The starting design is a nanobody set against the helices of its target, a four helix bundle protein from the Bacteroidota/Chlorobiota group.

Target sequence: MDDRFYTYSFEKLEVWQAARNFKKTIYQITRSFPKEEIFGLTSQIRRSVGSITSNLAEGSGRASDKERAHFTNIAYSSGLETIDHLITAFDLKYVSDEMYVELRIKLDEILNKLNSLYKYQIGRDENLKNLDK

Starting nanobody: EVQLVESGGGLVQPGGSLRLSCTASGMLLNINSMGWYRQAPGNQRELAATISSAGSTLYADSVKGRFTISRDKNTVYLQMNSLKPEDTAVYYCHLSLTDEDGNWSLYWGQGTQVTVSS

The two are predicted to dock like this:
Amino acid sequence: MDDRFYTYSFEKLEVWQAARNFKKTIYQITRSFPKEEIFGLTSQIRRSVGSITSNLAEGSGRASDKERAHFTNIAYSSGLETIDHLITAFDLKYVSDEMYVELRIKLDEILNKLNSLYKYQIGRDENLKNLDK
Amino acid sequence: EVQLVESGGGLVQPGGSLRLSCTASGMLLNINSMGWYRQAPGNQRELAATISSAGSTLYADSVKGRFTISRDKNTVYLQMNSLKPEDTAVYYCHLSLTDEDGNWSLYWGQGTQVTVSS
């Protein structure tokens, strides 16, 4: 964390930190994609991976756990879209088998953490309203 | 500067066991994963097992239930049980590192021969 600035709550989320680092990796890897992909796969995967972190940040500004969970679910869906783009990158041989394995493992871990965060948020909302999931 | 030192390979009979180890040294600040790929004669190199810094494991279907990967700091181990002739290959230690800019660097050991034959 950068000690020079106030740390907002979303910056403390483990899953946001993991997704931030993964986003940096995606930006670096896609620099080697063919230039004809600049407005194609490159832009699409950068957008979807960026949506993981941005939706977590937006959710953290919401007043209720139900609203926060909604944005966590959007982040999860953006993670699934990122998987789809990684599969395309692998099919087109833009990433090696070894790199694809590494990327898929990390993204699966992020998705698992997003699912855990979602369940936590829904469970807390249900407890406050005395409702079942 | 990053070095991977493998050990534990050899010749075993079908049904036997081997334990591979690989120790990484050098500038190892941000390990993503360590693991093992293998290459049989005439085939492409393929994943056998990998373990992430978070402890997540991934195994090739052909080795599930027979191989167990584990990690202690900078050393990764592959316990290979119930070995079959089809497991005969050169096993390469694999290391993935990330720098502060998000660049991933992949490193390979020199390989250790595993031969399963009667």
């Amino acid at each position: 964390m950068d000690d020079r600035f106030y740390t907002y709550s979303f910056e403390k989320l483990e899953v946001w930190q993991a997704a931030r680092n993964f986003k940096k990796t995606i930006y670096q890897i896609t620099r080697s994609f063919p230039k004809e992909e600049i407005f194609g796969l490159t832009s699409q995967i950068r957008r979807s991976v960026g949506s993981i972190t941005s939706n977590l940040a937006e959710g953290s500004g919401r007043a209720s756990d139900k609203e926060r969970a909604h944005f966590t679910n959007i982040a999860y869906s953006s993670g699934l879209e990122t998987i789809d783009h990684l599969i395309t990158a692998f099919d087109l041989k833009y990433v090696s088998d070894e790199m694809y394995v590494e990327l898929r493992i990390k993204l699966d871990e992020i998705l698992n953490k997003l699912n855990s965060l979602y369940k936590y948020q829904i469970g807390r909302d249900e407890n406050l309203k005395n409702l079942d999931k | 500067e990053v070095q991977l030192v493998e050990s534990g390979g050899g010749l075993v009979q079908p049904g036997g066991s081997l334990r591979l180890s690989c120790t990484a040294s050098g500038m190892l600040l941000n390990i993503n994963s360590m693991g093992w790929y293998r290459q049989a004669p005439g085939n492409q190199r393929e994943l056998a097992a990998t373990i992430s810094s978070a402890g997540s494991t991934l195994y090739a279907d052909s080795v599930k239930g027979r191989f167990t990967i584990s990690r202690d700091k900078n050393t990764v181990y592959l316990q290979m049980n119930s070995l079959k002739p089809e497991d005969t290959a050169v096993y390469y230690c694999h290391l993935s590192l990330t720098d502060e800019d998000g660049n991933w660097s992949l490193y390979w050991g020199q390989g250790t021969q595993v031969t399963v034959s009667s």

Residues are numbered sequentially along each chain, not by an antibody scheme. The binder's CDR3 loop forms backbone hydrogen bonds to target K24, T25 and Q28, and rests its W104 and L106 side chains around target M99. CDR1 reaches target E102, CDR2 meets target I105 and E109, and framework residues Y37 and W108 lie against target E98. All structures and outcomes are computed, and none has been confirmed by experiment.

## Variant 1: S96A

The CDR3 swap S96A gives a better predicted binder and becomes the baseline. Alanine sits against target E102 just as serine did, which suggests that the hydroxyl is dispensable. The unchanged contact does not itself explain the gain.

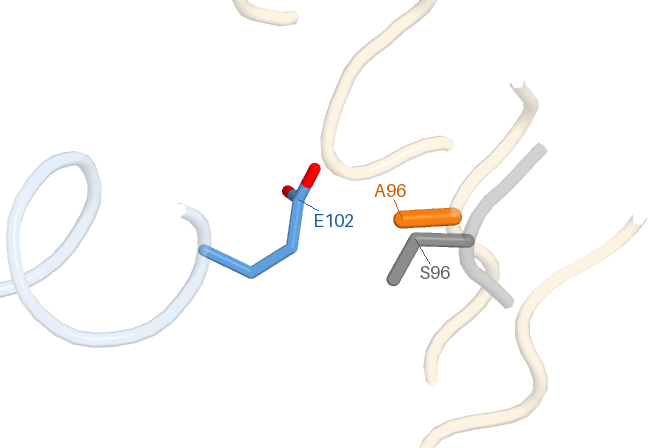
S96A beside target E102, with the old side chain in gray, the new one in orange and the target in blue. These views use one predicted model apiece and draw its polar contacts as dashes; only those that persist from model to model count as bonds in the text.

## Variant 2: S53G and W104Y

Combining S53G in CDR2 with W104Y in CDR3 makes a far poorer predicted binder, with no reliable placement on the target. Binder S53 only grazes target K106, whereas W104 hydrogen-bonds to target T25 and lies across T25, M99, E102, L103 and K106. Tyrosine's hydroxyl may suit this partly nonpolar patch badly, but the two swaps cannot be separated.

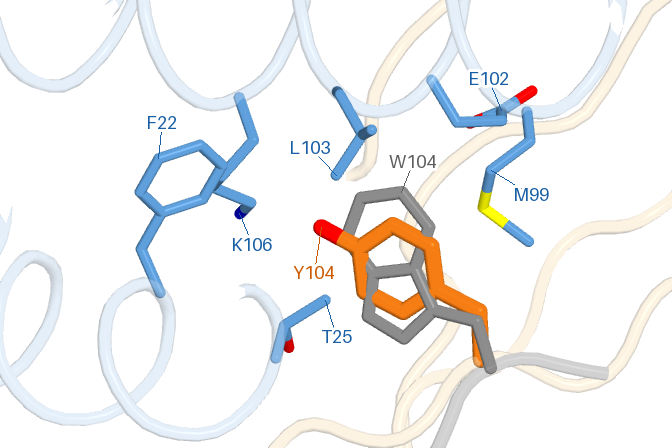
W104Y overlaid on the baseline pose, with target F22, T25, M99, E102, L103 and K106.

## Variant 3: L106T

With L106T in CDR3, the design is a much poorer predicted binder. The baseline leucine rests against target E98 and M99, and the variant has no dependable pose. Threonine, shorter and more polar, probably cannot replace the nonpolar contact with methionine.

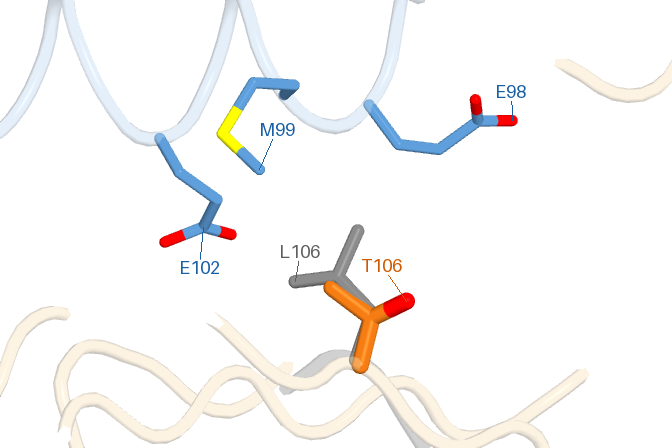
L106T with target E98, M99 and E102.

## Variant 4: G102R

G102R in CDR3 yields a far poorer predicted binder that cannot be placed with confidence. The glycine hydrogen-bonds through its backbone to target T25. A long side chain may crowd this close approach or disturb a loop shape that glycine permits.

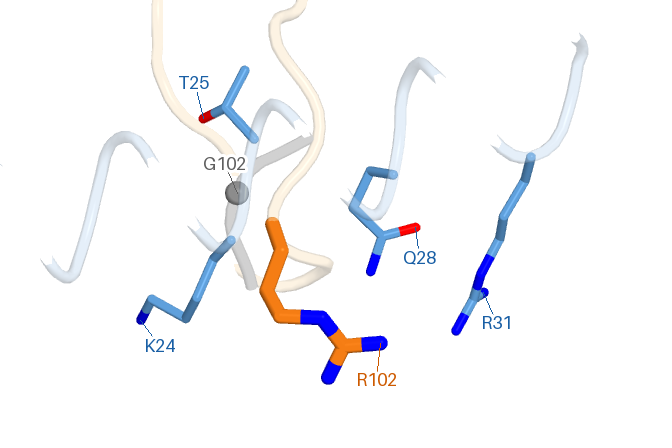
G102R overlaid on the baseline pose, with target K24, T25, Q28 and R31.

## Variant 5: L106R

The L106R variant is a much poorer predicted binder, and its position is uncertain. Arginine could in principle pair with target E98, but the leucine it replaces also covers target M99. That nonpolar contact appears to matter more than an opposite charge.

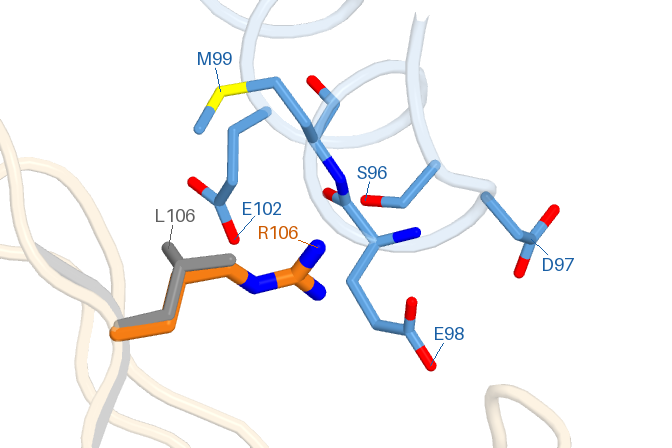
L106R overlaid on the baseline pose, with target S96, D97, E98, M99 and E102.

## Variant 6: S33H and S52I

Together, S33H in CDR1 and S52I in CDR2 produce a far poorer predicted binder with no settled pose. In the baseline, these serines hydrogen-bond to target E102 and E109, respectively. Histidine needs more room and isoleucine has no hydroxyl, so either could be responsible.

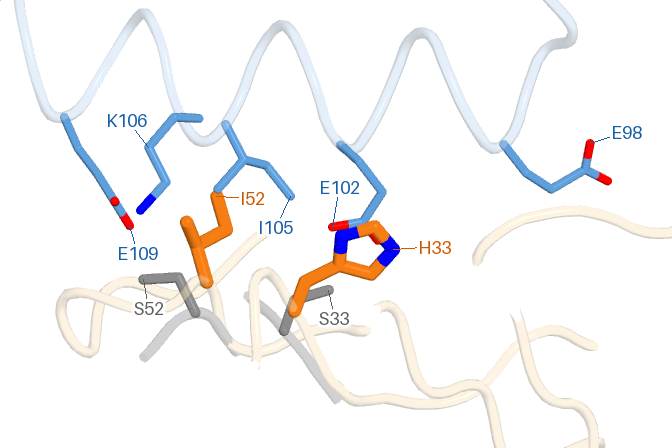
S33H and S52I overlaid on the baseline pose, with target E98, E102, I105, K106 and E109.

## Variant 7: W104H

W104H alone gives a much poorer predicted binder, without a trustworthy pose. Histidine can donate a hydrogen bond, as tryptophan does to target T25, but that ability is not enough. Its more polar ring is probably a poor partner for target M99 and L103.

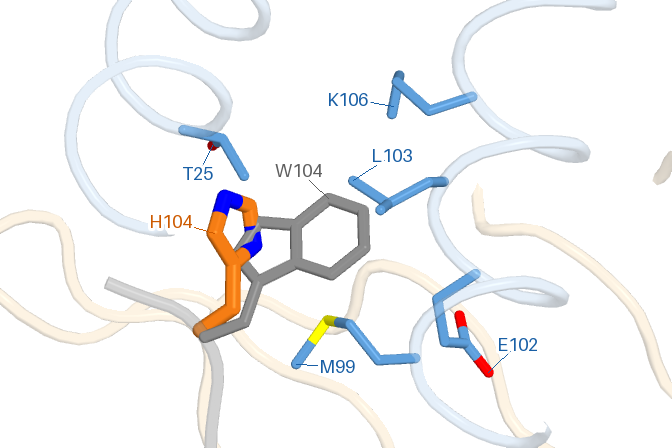
W104H overlaid on the baseline pose, with target T25, M99, E102, L103 and K106.

## Variant 8: L58F and E100D

Pairing L58F in CDR2 with E100D in CDR3 makes a better predicted binder, and both swaps enter the baseline. Phenylalanine keeps leucine's contact with target I105, while aspartate preserves the backbone hydrogen bond to target K24. The ring may offer a broader nonpolar face, or the shorter acid may suit the loop, but neither effect is isolated.

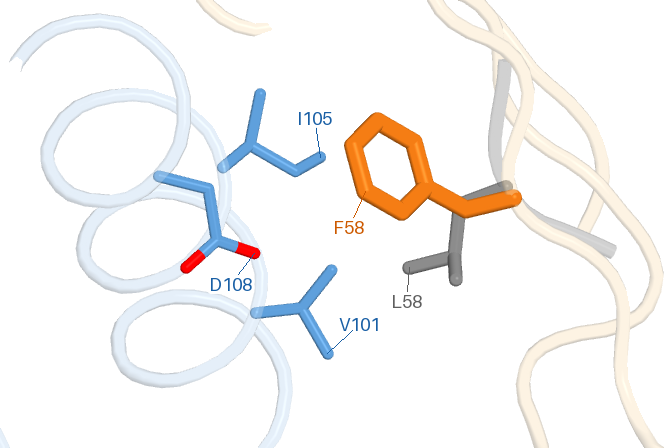
L58F with target V101, I105 and D108.

## Variant 9: S33E and D100Y

The variant carrying S33E and D100Y is a far poorer predicted binder and lacks a reliable pose. Glutamate puts a negative charge where binder S33 hydrogen-bonds to target E102, making repulsion plausible. Tyrosine might also disturb the backbone bond from binder position 100 to target K24.

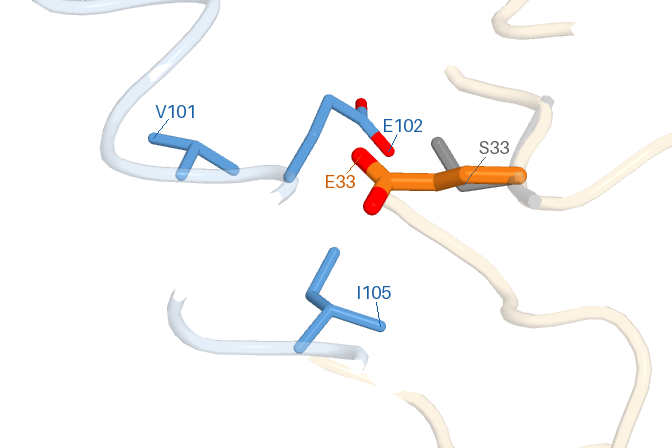
S33E overlaid on the baseline pose, with target V101, E102 and I105.

## Variant 10: L106R

Repeated on the current baseline, L106R again gives a much poorer predicted binder with an unresolved position. The leucine here contacts only target M99, which strengthens the inference that this site prefers a nonpolar side chain.

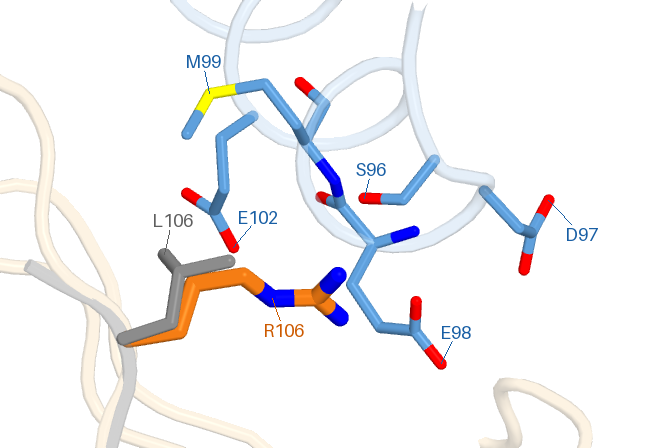
L106R overlaid on the updated baseline pose, with target S96, D97, E98, M99 and E102.

## Variant 11: N32R and N103H

N32R in CDR1 and N103H in CDR3 make a far poorer predicted binder, with no convincing placement. Binder N32 hydrogen-bonds to both the backbone and side chain of target E102, while binder N103 merely brushes target Q28. Disrupting the N32 bonds seems the likelier cause, although the pairing leaves this open.

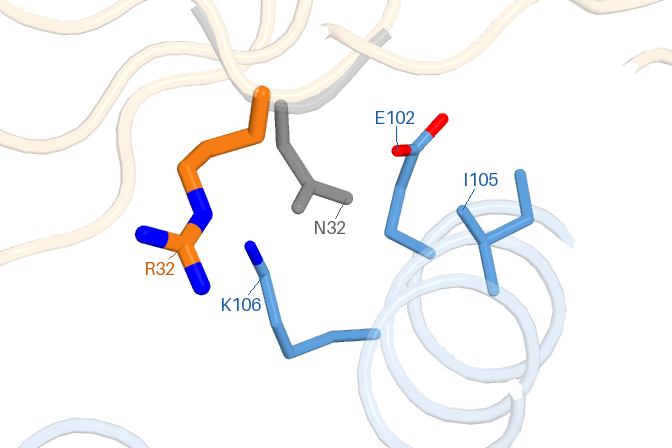
N32R overlaid on the baseline pose, with target E102, I105 and K106.

## Variant 12: W104L

W104L produces a better predicted binder and is carried forward. In the preceding baseline, tryptophan no longer hydrogen-bonds to target T25. Leucine retains the contacts with target T25, M99 and E102 while giving up L103 and K106. A compact nonpolar side chain may fit more comfortably, though the contacts alone do not explain the gain.

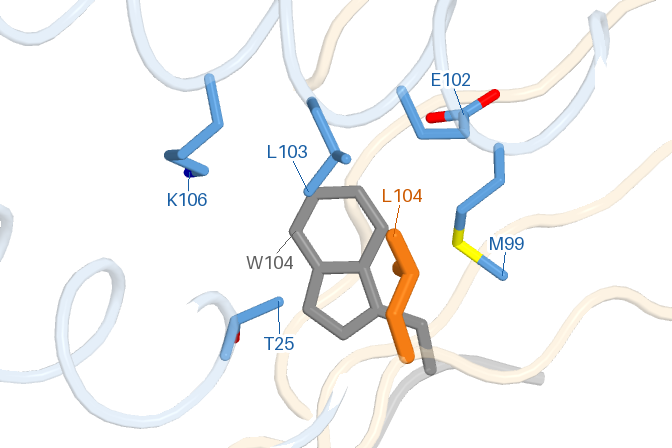
W104L with target T25, M99, E102, L103 and K106.

## Variant 13: G102N

With G102N, the design is a poorer predicted binder. Asparagine keeps the backbone bond to target T25 and adds contacts with target N21 and K24. However, binder D100 loses its backbone bond to target K24, and binder A54 loses contact with target E109. Accommodating the side chain may shift the whole nanobody.

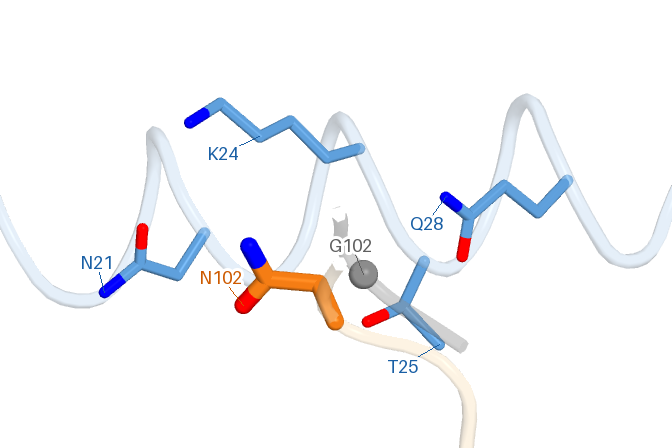
G102N with target N21, K24, T25 and Q28.

## Variant 14: G102P and N103Y

The adjacent swaps G102P and N103Y give a far poorer predicted binder whose pose is uncertain. The baseline glycine bonds through its backbone to target T25, and the asparagine leans on target Q28. Proline restricts the backbone and tyrosine adds bulk, so either could distort the loop.

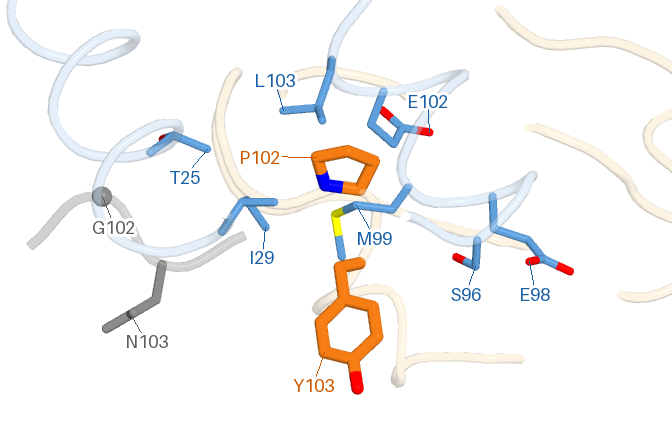
G102P and N103Y overlaid on the baseline pose, with target T25, I29, S96, E98, M99, E102 and L103.

## Variant 15: L104E

L104E makes a much poorer predicted binder that cannot be reliably positioned. Leucine sits among target T25, M99 and E102. Glutamate there would probably bury a charge beside the methionine and repel target E102.

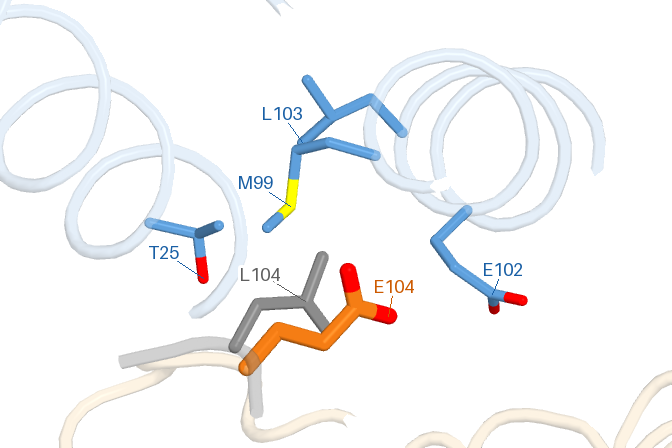
L104E overlaid on the baseline pose, with target T25, M99, E102 and L103.

## Variant 16: F58G and L104V

Combining F58G with L104V yields a far poorer predicted binder with no dependable pose. Glycine removes the ring that meets target I105, and valine may fall short of leucine's reach toward target T25, M99 and E102. Both reduce nonpolar surface, and their separate contributions are unknown.

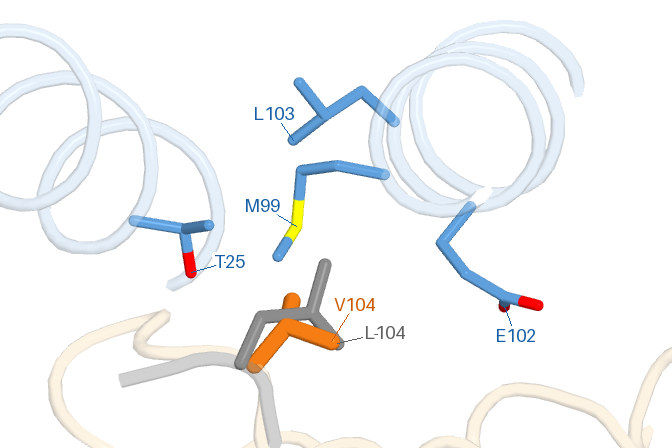
L104V overlaid on the baseline pose, with target T25, M99, E102 and L103.

## Variant 17: G102D

The G102D variant is a poorer predicted binder. Aspartate keeps the backbone bond to target T25, touches target N21 and K24, and forms a salt bridge with that lysine. Elsewhere, binder R45 gains a salt bridge to target E98, binder T98 a hydrogen bond to target K106, and binder L104 a contact with target L103. As with G102N, though, binder D100 loses its bond to target K24 and binder A54 parts from target E109. The added contacts apparently do not make up for the altered fit.

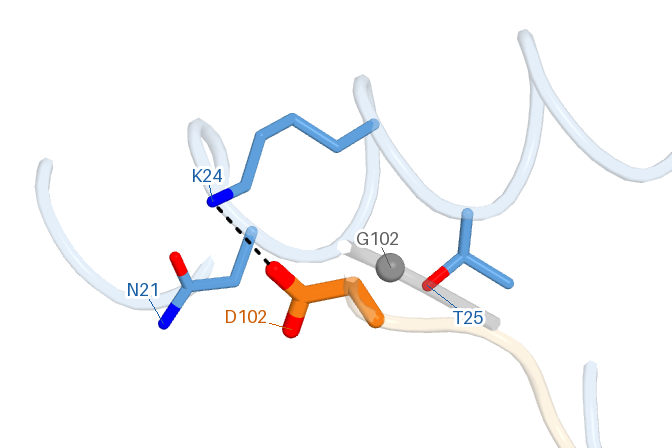
G102D with target N21, K24 and T25.

## Final design and target preferences

The best design is variant 12, which carries S96A, L58F, E100D and W104L and is a far better predicted binder than the starting nanobody, with a confidently modelled interface.

Final nanobody: EVQLVESGGGLVQPGGSLRLSCTASGMLLNINSMGWYRQAPGNQRELAATISSAGSTFYADSVKGRFTISRDKNTVYLQMNSLKPEDTAVYYCHLALTDDDGNLSLYWGQGTQVTVSS

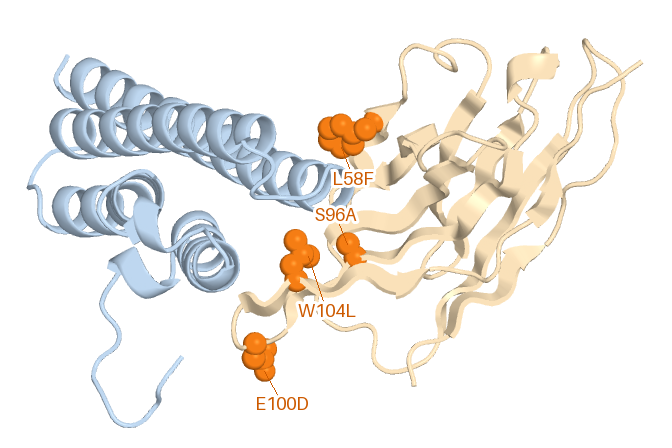
The final complex, with the target in pale blue, the binder in pale orange and side chains that differ from the start as orange spheres.

The predictions favor nonpolar side chains on the nonpolar parts of this largely acidic surface: leucine at binder positions 104 and 106 around target M99, and phenylalanine at 58 against target I105, a swap tested only alongside E100D. Alanine is preferred to serine at binder position 96. Glycine outperforms every replacement tried at binder position 102, within the stretch whose backbone bonds to target K24, T25 and Q28.

The favored design also keeps the small polar binder residues N32, S33 and S52 for hydrogen bonds to target E102 and E109, although these were altered only in paired swaps. The predictions argue against polar or charged replacements at binder positions 104 and 106, and against a side chain at 102, even one that adds contacts.